Mutations at the interface of a minibinder for UPF0336 protein C6A82_004695

The starting design is a 64-residue minibinder that lays a strand and a helix against its target, the UPF0336 protein C6A82_004695 from Mycobacteriaceae. Every structure and outcome described here is computed, not measured.

Target sequence: MAIKTDVLGMIFDYPDYFVVGREKVREYANAVKSFDPAFHDEAAAAELGHSALVAPLTFVSTFALIMQQEFFRQVDTGFQTMQIVQVDQQFRYHKPLLAGDKVWGRMEVISVNERFGADIVVTRNTAADDNGELYLEAFTTLMGHEGDNSISLKYDLETGQVVRTAPDAEAADPAPAAEGEVEAD

Starting design: GKITTDIEIKPGHGELAIRLSSDVRVTVFVPDRDKRSLKDLAREFAHYLAWFDPEVDPRAKIRV

The two are predicted to dock like this:
Amino acid sequence: MAIKTDVLGMIFDYPDYFVVGREKVREYANAVKSFDPAFHDEAAAAELGHSALVAPLTFVSTFALIMQQEFFRQVDTGFQTMQIVQVDQQFRYHKPLLAGDKVWGRMEVISVNERFGADIVVTRNTAADDNGELYLEAFTTLMGHEGDNSISLKYDLETGQVVRTAPDAEAADPAPAAEGEVEAD
Amino acid sequence: GKITTDIEIKPGHGELAIRLSSDVRVTVFVPDRDKRSLKDLAREFAHYLAWFDPEVDPRAKIRV
Repeated sequence: MAIKTDVLGMIFDYPDYFVVGREKVREYANAVKSFDPAFHDEAAAAELGHSALVAPLTFVSTFALIMQQEFFRQVDTGFQTMQIVQVDQQFRYHKPLLAGDKVWGRMEVISVNERFGADIVVTRNTAADDNGELYLEAFTTLMGHEGDNSISLKYDLETGQVVRTAPDAEAADPAPAAEGEVEAD
Repeated sequence: GKITTDIEIKPGHGELAIRLSSDVRVTVFVPDRDKRSLKDLAREFAHYLAWFDPEVDPRAKIRV
């Protein structure tokens, strides 16, 4: 079983822009318990040099989730029938998101590997302004396998490698869908 | 098993690695001029991750 080889190098441009909503910034900041006054008080944001409310750094992930779901809905990668987990994430921030900003999303498959019957995919996800200048880029590492529970797999964060673990004592009941991802069916 | 939050700050780039379990890491790179408080950033990401993983304690001690 393998992810389809033609996905390496695929680029998905989300077909619409996102807007950083002023009230959505405030709602999000409260939901993640991030209470910097710059997230909901323009005077506080101005003291830091910003012309509008500043979005928390993790705010952009709401756009990234929407884009990732749409990518997997439209593109048959071979992952749709697998148990998929997100095993690593990097964010590289270039400039802050402010309320009112327009954001263009892009997702690129930059790596596809296989180890012990698991597929490892890395995507590069970007948020850019109208001039193509980045707000941020995020690298997401996904691991997928066909749900053979007689072999347990773990992603070793220190070495970046898939390793086998002791056999699952609960192997009679295959695990359902991977965390954090919604498969469209 | 309980997992403590580990946060690594690498020189020169403001890298923040949040380890919440043996299986979960988020690494964050913020430009030096935009880095305000690494503890505040780490707390934000811990709260964000706690939405998705009930084993995450967003008030765990942060080591800088």

The binder's third strand pairs with a target strand, making backbone hydrogen bonds from Arg25, Thr27 and Phe29 to target Gln89, Phe91 and Tyr93. Alongside it, the binder's first helix, from Leu41 to Trp51, covers a patch that includes target Ala31 to Ser34 and Pro56 to Thr58. Binder Phe45 spans the two regions, touching target Leu57, Thr58, Phe91 and Tyr93.

All mutations are in the binder. Each design is made from, and compared with, the best so far, which we call the baseline.

1. Aspartate 23 to methionine removes a salt bridge to target Lys154, and valine 28 to glutamate replaces a side chain resting on target Phe91 and Tyr93. Predicted affinity falls, and the binder cannot be placed reliably. A charge against two aromatic rings is the likelier problem, though the mutations are not tested separately.

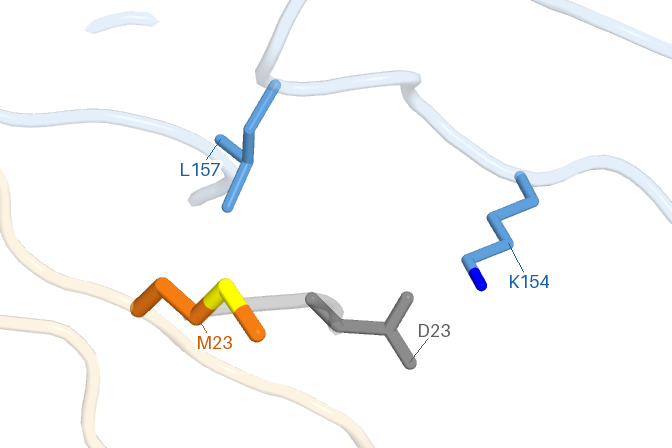
Aspartate 23 to methionine, laid onto the baseline pose, with the old side chain gray, the new one orange, and target Lys154 and Leu157 blue. Dashes in these pictures mark polar contacts in a single prediction; some don't hold up in repeat predictions, and the text doesn't count them.

2. This design combines arginine 25 to glutamate, glutamate 44 to asparagine and tyrosine 48 to tryptophan. Arg25 pairs with target Asp88, Glu44 hydrogen-bonds to the backbone of target Leu57 and Thr58, and Tyr48 touches target Thr58 and Ser61. It comes out behind in the prediction, with no dependable pose. Charge repulsion, a shortened hydrogen-bonding side chain and a bulkier ring could each contribute.

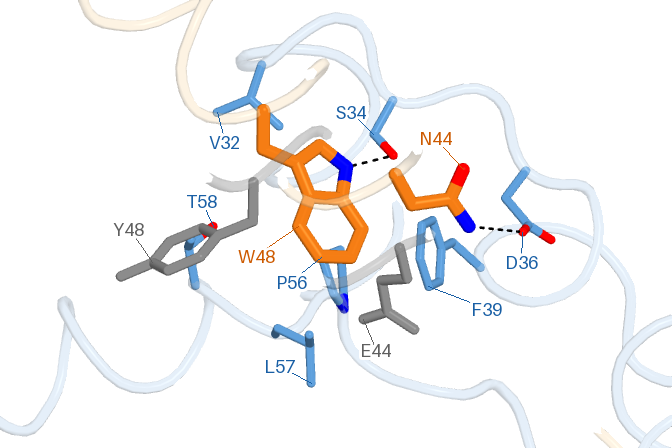
Glutamate 44 to asparagine and tyrosine 48 to tryptophan, with target Val32, Ser34, Leu57 and Thr58.

3. Arginine 25 to serine gives up the salt bridge to target Asp88, while histidine 47 to glutamine replaces a ring lying on target Val32 and Lys33. Predicted affinity drops. The placement is uncertain, so lost packing on both strand and helix is only a possible explanation.

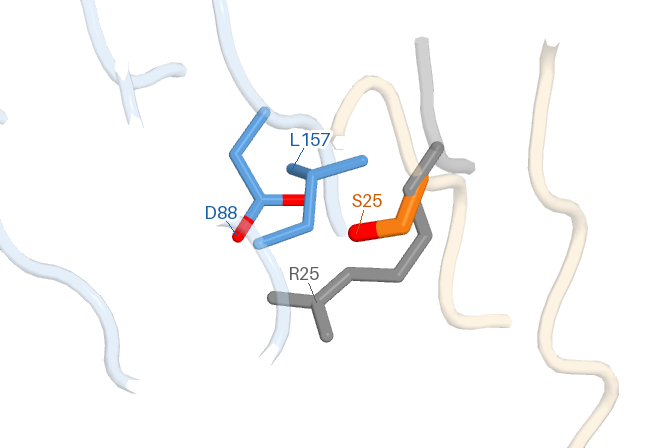
Arginine 25 to serine, overlaid on the baseline pose, with target Asp88 and Leu157.

4. Here the mutations are aspartate 23 to methionine, valine 28 to lysine and tryptophan 51 to phenylalanine. Asp23 meets target Lys154, Val28 target Phe91 and Tyr93, and Trp51 target Ala31 and Val32. The prediction puts this design behind and leaves its pose unresolved. Together with design 1, it suggests that position 28 dislikes either charge, although both designs also carry Met23.

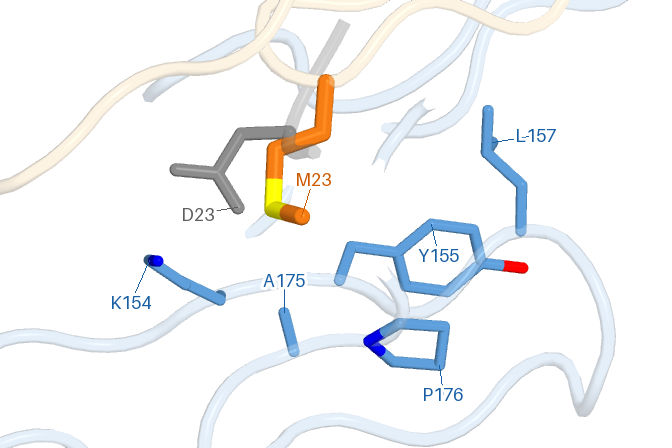
Aspartate 23 to methionine, with target Lys154, Tyr155 and Leu157.

5. Valine 24 to leucine and phenylalanine 29 to tryptophan enlarge two strand residues. Val24 only grazes target Leu157, whereas Phe29 lies across target Gln90 and Arg92. Predicted affinity falls, and no trustworthy complex emerges. The extra bulk may disturb the strand pairing or the binder's own fold.

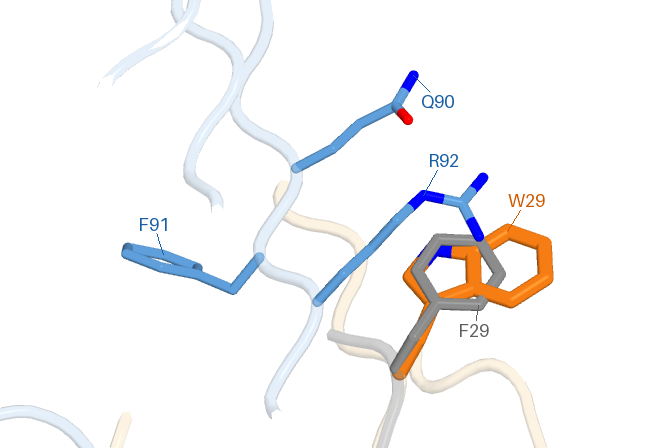
Phenylalanine 29 to tryptophan, with target Gln90, Phe91 and Arg92.

6. Arginine 25 to glutamate, proline 31 to serine and glutamate 44 to arginine alter the residues that meet target Asp88, Tyr93 and the Leu57–Thr58 backbone, respectively. The design comes out behind in the prediction, without a reliable pose. Either charge reversal could be responsible, as could a loop loosened by losing its proline.

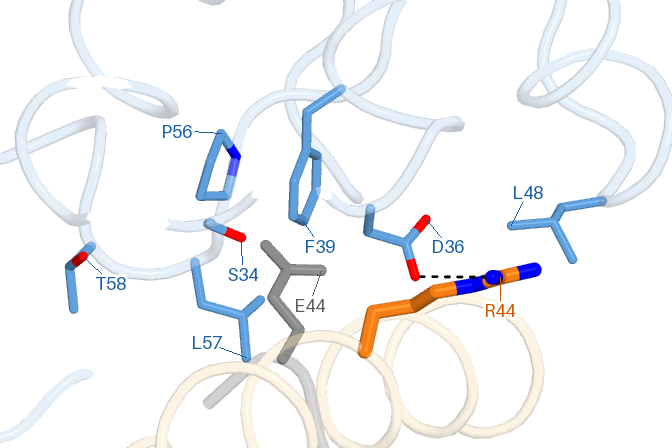
Glutamate 44 to arginine, with target Ser34, Asp36, Leu57 and Thr58.

7. Threonine 27 to asparagine changes a paired strand residue that touches target Gln90, and glutamate 44 to phenylalanine removes the carboxylate at target Leu57 and Thr58. Predicted affinity falls, with the binder's position left in doubt. Phenylalanine cannot replace those hydrogen bonds, and asparagine generally suits strands less well than threonine, so both may cost something.

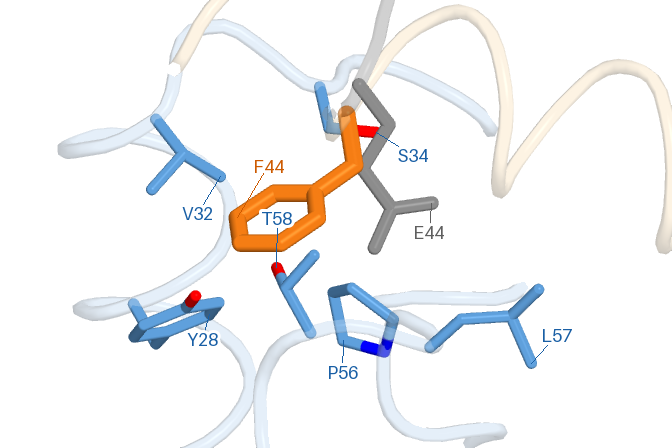
Glutamate 44 to phenylalanine, laid onto the baseline pose, with target Ser34, Pro56, Leu57 and Thr58.

8. Valine 26 to tyrosine enlarges a residue touching target Phe91, while glutamate 44 to leucine replaces the polar partner of target Thr58. The baseline stays ahead in the prediction, and the variant has no convincing pose. Leucine would probably cover the target's backbone donors without satisfying them, and tyrosine may crowd the strand.

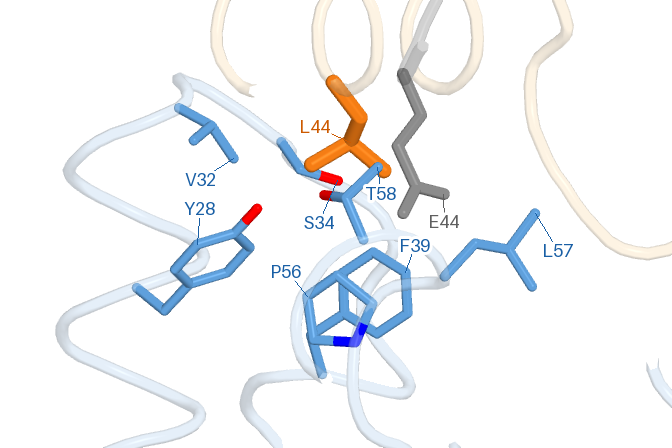
Glutamate 44 to leucine, with target Val32, Ser34, Leu57 and Thr58.

9. Proline 31 to tyrosine accompanies glutamate 44 to arginine. Pro31 rests on target Tyr93, and Glu44 nestles among target Ser34, Pro56 and Thr58. Predicted affinity falls, and the new contacts cannot be read with confidence. Arginine offers hydrogen-bond donors where the target seems to want an acceptor, though the loop mutation may also matter.

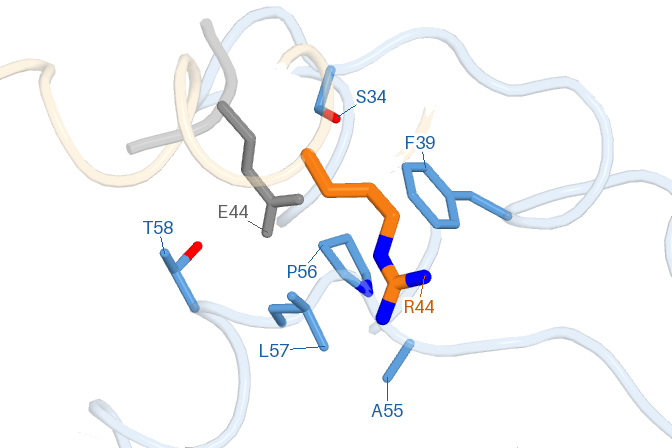
Glutamate 44 to arginine, overlaid on the baseline pose, with target Ser34, Phe39, Leu57 and Thr58.

10. Leucine 41 to valine and glutamate 44 to alanine shorten two helix residues that meet target Leu57, one by packing and the other by hydrogen bonding. This design comes out behind in the prediction and lacks a settled pose. Alanine is unlikely to clash, which points to the missing carboxylate as a shared weakness of the position 44 variants.

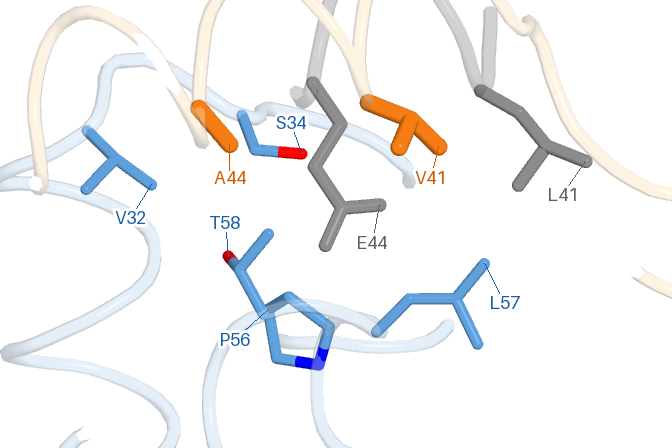
Glutamate 44 to alanine and leucine 41 to valine, with target Pro56, Leu57 and Thr58.

11. Aspartate 23 to phenylalanine and glutamate 44 to leucine replace the acidic partners of target Lys154 and Thr58, respectively. Predicted affinity falls, with no credible placement. Glu44 has not been mutated alone, but every design lacking it has lost ground, so it probably anchors the helix.

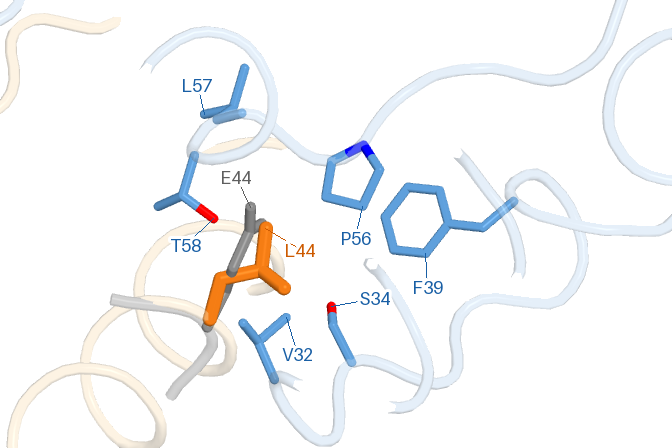
Glutamate 44 to leucine, laid onto the baseline pose, with target Ser34, Pro56, Leu57 and Thr58.

12. Aspartate 23 to glycine removes the salt bridge to target Lys154, and aspartate 34 to leucine changes a loop residue with no consistent target contact. Predicted affinity rises, and both mutations enter the baseline. Gly23 only brushes target Val87 and Leu157, but Leu34 settles against target Tyr93, Lys95 and Pro96. Nearby, binder Val30 reaches target Leu57, binder Arg33 hydrogen-bonds to the backbone of target His94, and binder Arg36 forms a salt bridge with target Asp36. A hydrophobic foothold plausibly draws the loop in, although glycine may contribute too.

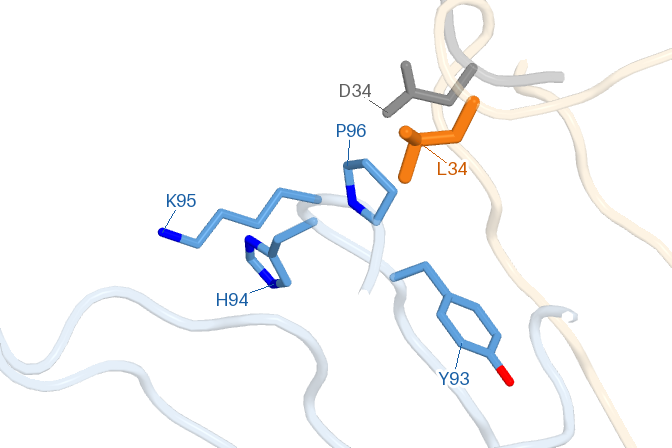
Aspartate 34 to leucine, with target Tyr93, His94, Lys95 and Pro96.

13. Three helix aromatics change: tyrosine 48 to histidine, tryptophan 51 to leucine and phenylalanine 52 to tyrosine. Tyr48 touches target Thr58 and Ser61, Trp51 target Ala31 and Val32, and Phe52 target Leu65. The design comes out far ahead in the prediction and becomes the baseline. His48 hydrogen-bonds to target Tyr28 while still touching Thr58, Leu51 lies on target Tyr28 and Ala31, and Tyr52 on target Thr62 and Leu65. Binder Glu44 adds packing against target Val32 and a hydrogen bond to Ser34, while binder Thr27, Val28 and Phe45 lose some packing. Smaller side chains at 48 and 51 may let the helix seat better, but the credit belongs to the three mutations together.

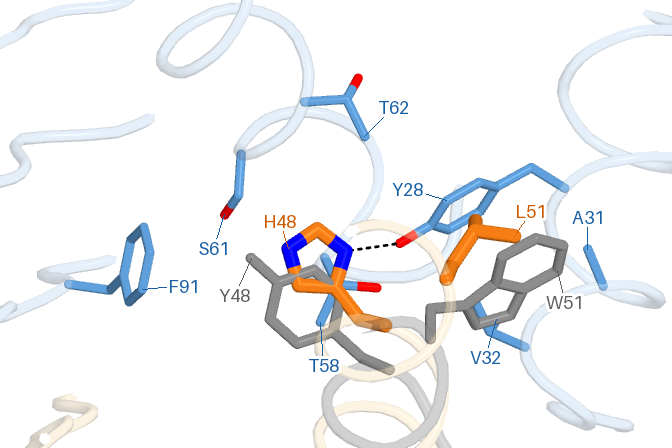
Tyrosine 48 to histidine and tryptophan 51 to leucine, with target Tyr28, Ala31, Val32 and Thr58.

14. Valine 26 to alanine and phenylalanine 29 to serine trim the strand, where Val26 touches target Gln89 and Phe91, and Phe29 covers target Gln90 and Arg92. Predicted affinity falls. Ser29 keeps the backbone hydrogen bonds but loses target Gln90, and Ala26 loses target Phe91, which binder Val28 now touches. The paired strand apparently needs side-chain packing as well as hydrogen bonds.

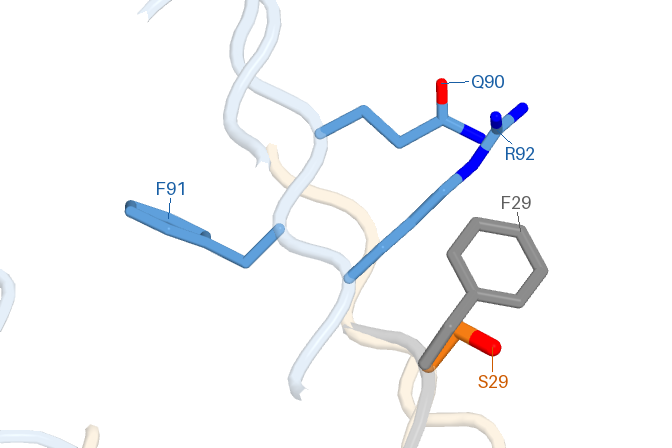
Phenylalanine 29 to serine, with target Gln90, Phe91 and Arg92.

15. Leucine 41 to valine shortens a residue on target Leu57, and tyrosine 52 to glutamine takes a ring off target Thr62 and Leu65. Predicted affinity rises, and both are carried forward. Val41 still touches target Leu57, while Gln52 merely skims target Gln161. Binder Arg36 loses target Asp36 and Leu48, and binder Leu51 loses target Tyr28, so the contacts do not explain the gain. With valine tolerated here, Ala44 looks the likelier culprit in design 10.

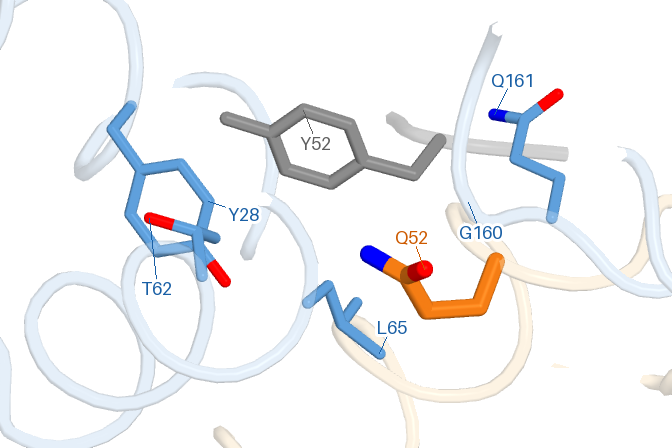
Tyrosine 52 to glutamine, with target Thr62, Leu65 and Gln161.

16. Phenylalanine 29 to isoleucine replaces the ring over target Gln90 and Arg92, and aspartate 53 to glutamate lengthens the salt-bridge partner of target Arg164. The prediction is about level, so the baseline stays. The pose shifts, and Glu53 finds no lasting partner, while Ile29 keeps its backbone bonds and its contact with target Arg92. A strand-favoring hydrophobic residue may be enough at 29, though the shift clouds the comparison.

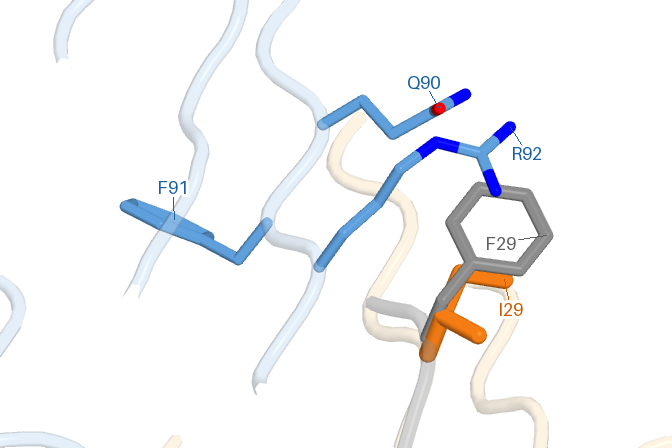
Phenylalanine 29 to isoleucine, with target Gln90, Phe91 and Arg92.

17. Arginine 36 to tyrosine changes a loop residue that only grazes target Ser34, Phe39 and Leu57, and proline 54 to valine changes one with no persistent contact. Predicted affinity holds about steady, and neither is kept. Tyr36 lies against target Phe39 and Leu57 and hydrogen-bonds to the backbone of target Ala55, while Val54 stays unengaged. Binder Val30 and Leu34 gain packing and Val26 loses some. Added contacts evidently need not improve the prediction.

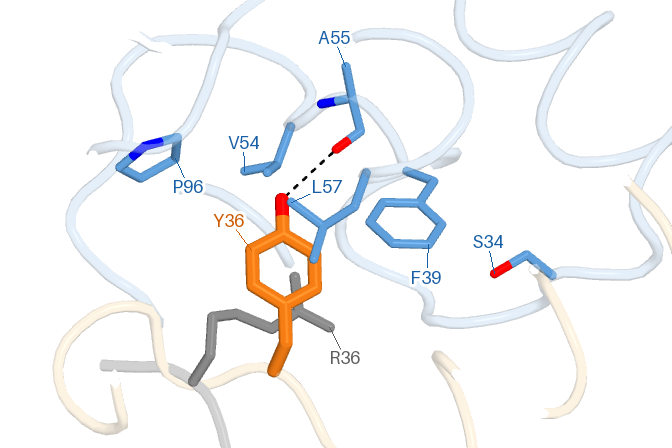
Arginine 36 to tyrosine, with target Phe39, Ala55 and Leu57.

Design 15 is the best overall, far ahead of the start in the prediction and with a confidently modelled interface. It differs from the start by Gly23, Leu34, Val41, His48, Leu51 and Gln52.

Final design: GKITTDIEIKPGHGELAIRLSSGVRVTVFVPDRLKRSLKDVAREFAHHLALQDPEVDPRAKIRV

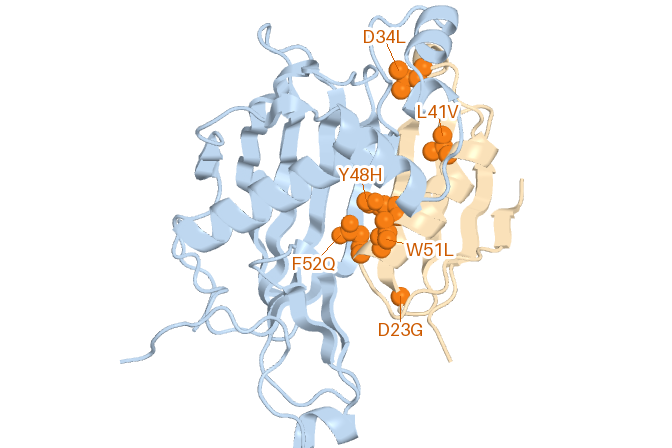
The final complex, with the target pale blue, the binder pale orange and the side chains that differ from the start as orange spheres.

The predictions favor a binder strand, positions 25 to 29, paired with the target backbone from Val87 to Tyr93. Its side chains should supply hydrophobic packing: valines at 26 and 28 beside target Phe91 and Tyr93, and phenylalanine, or perhaps isoleucine, at 29. In the following binder loop, the preferred designs have Pro31 and Leu34 against target Tyr93.

On the binder helix, the predictions most consistently favor Glu44, whose carboxylate accepts hydrogen bonds from the backbone of target Leu57 and Thr58. Around it they favor hydrophobic residues at 41 and 45, His47 on target Val32 and Lys33, and the combination of His48, bonded to target Tyr28, with a compact Leu51. Position 52 need not be aromatic, and the salt bridges to target Lys154, Asp36 and Asp88 are all absent from the best model. Since the mutations always come in groups, the cautions are inferences: avoid replacing binder Glu44, putting a charge at 28, or cutting back the side chains at 26 and 29 together.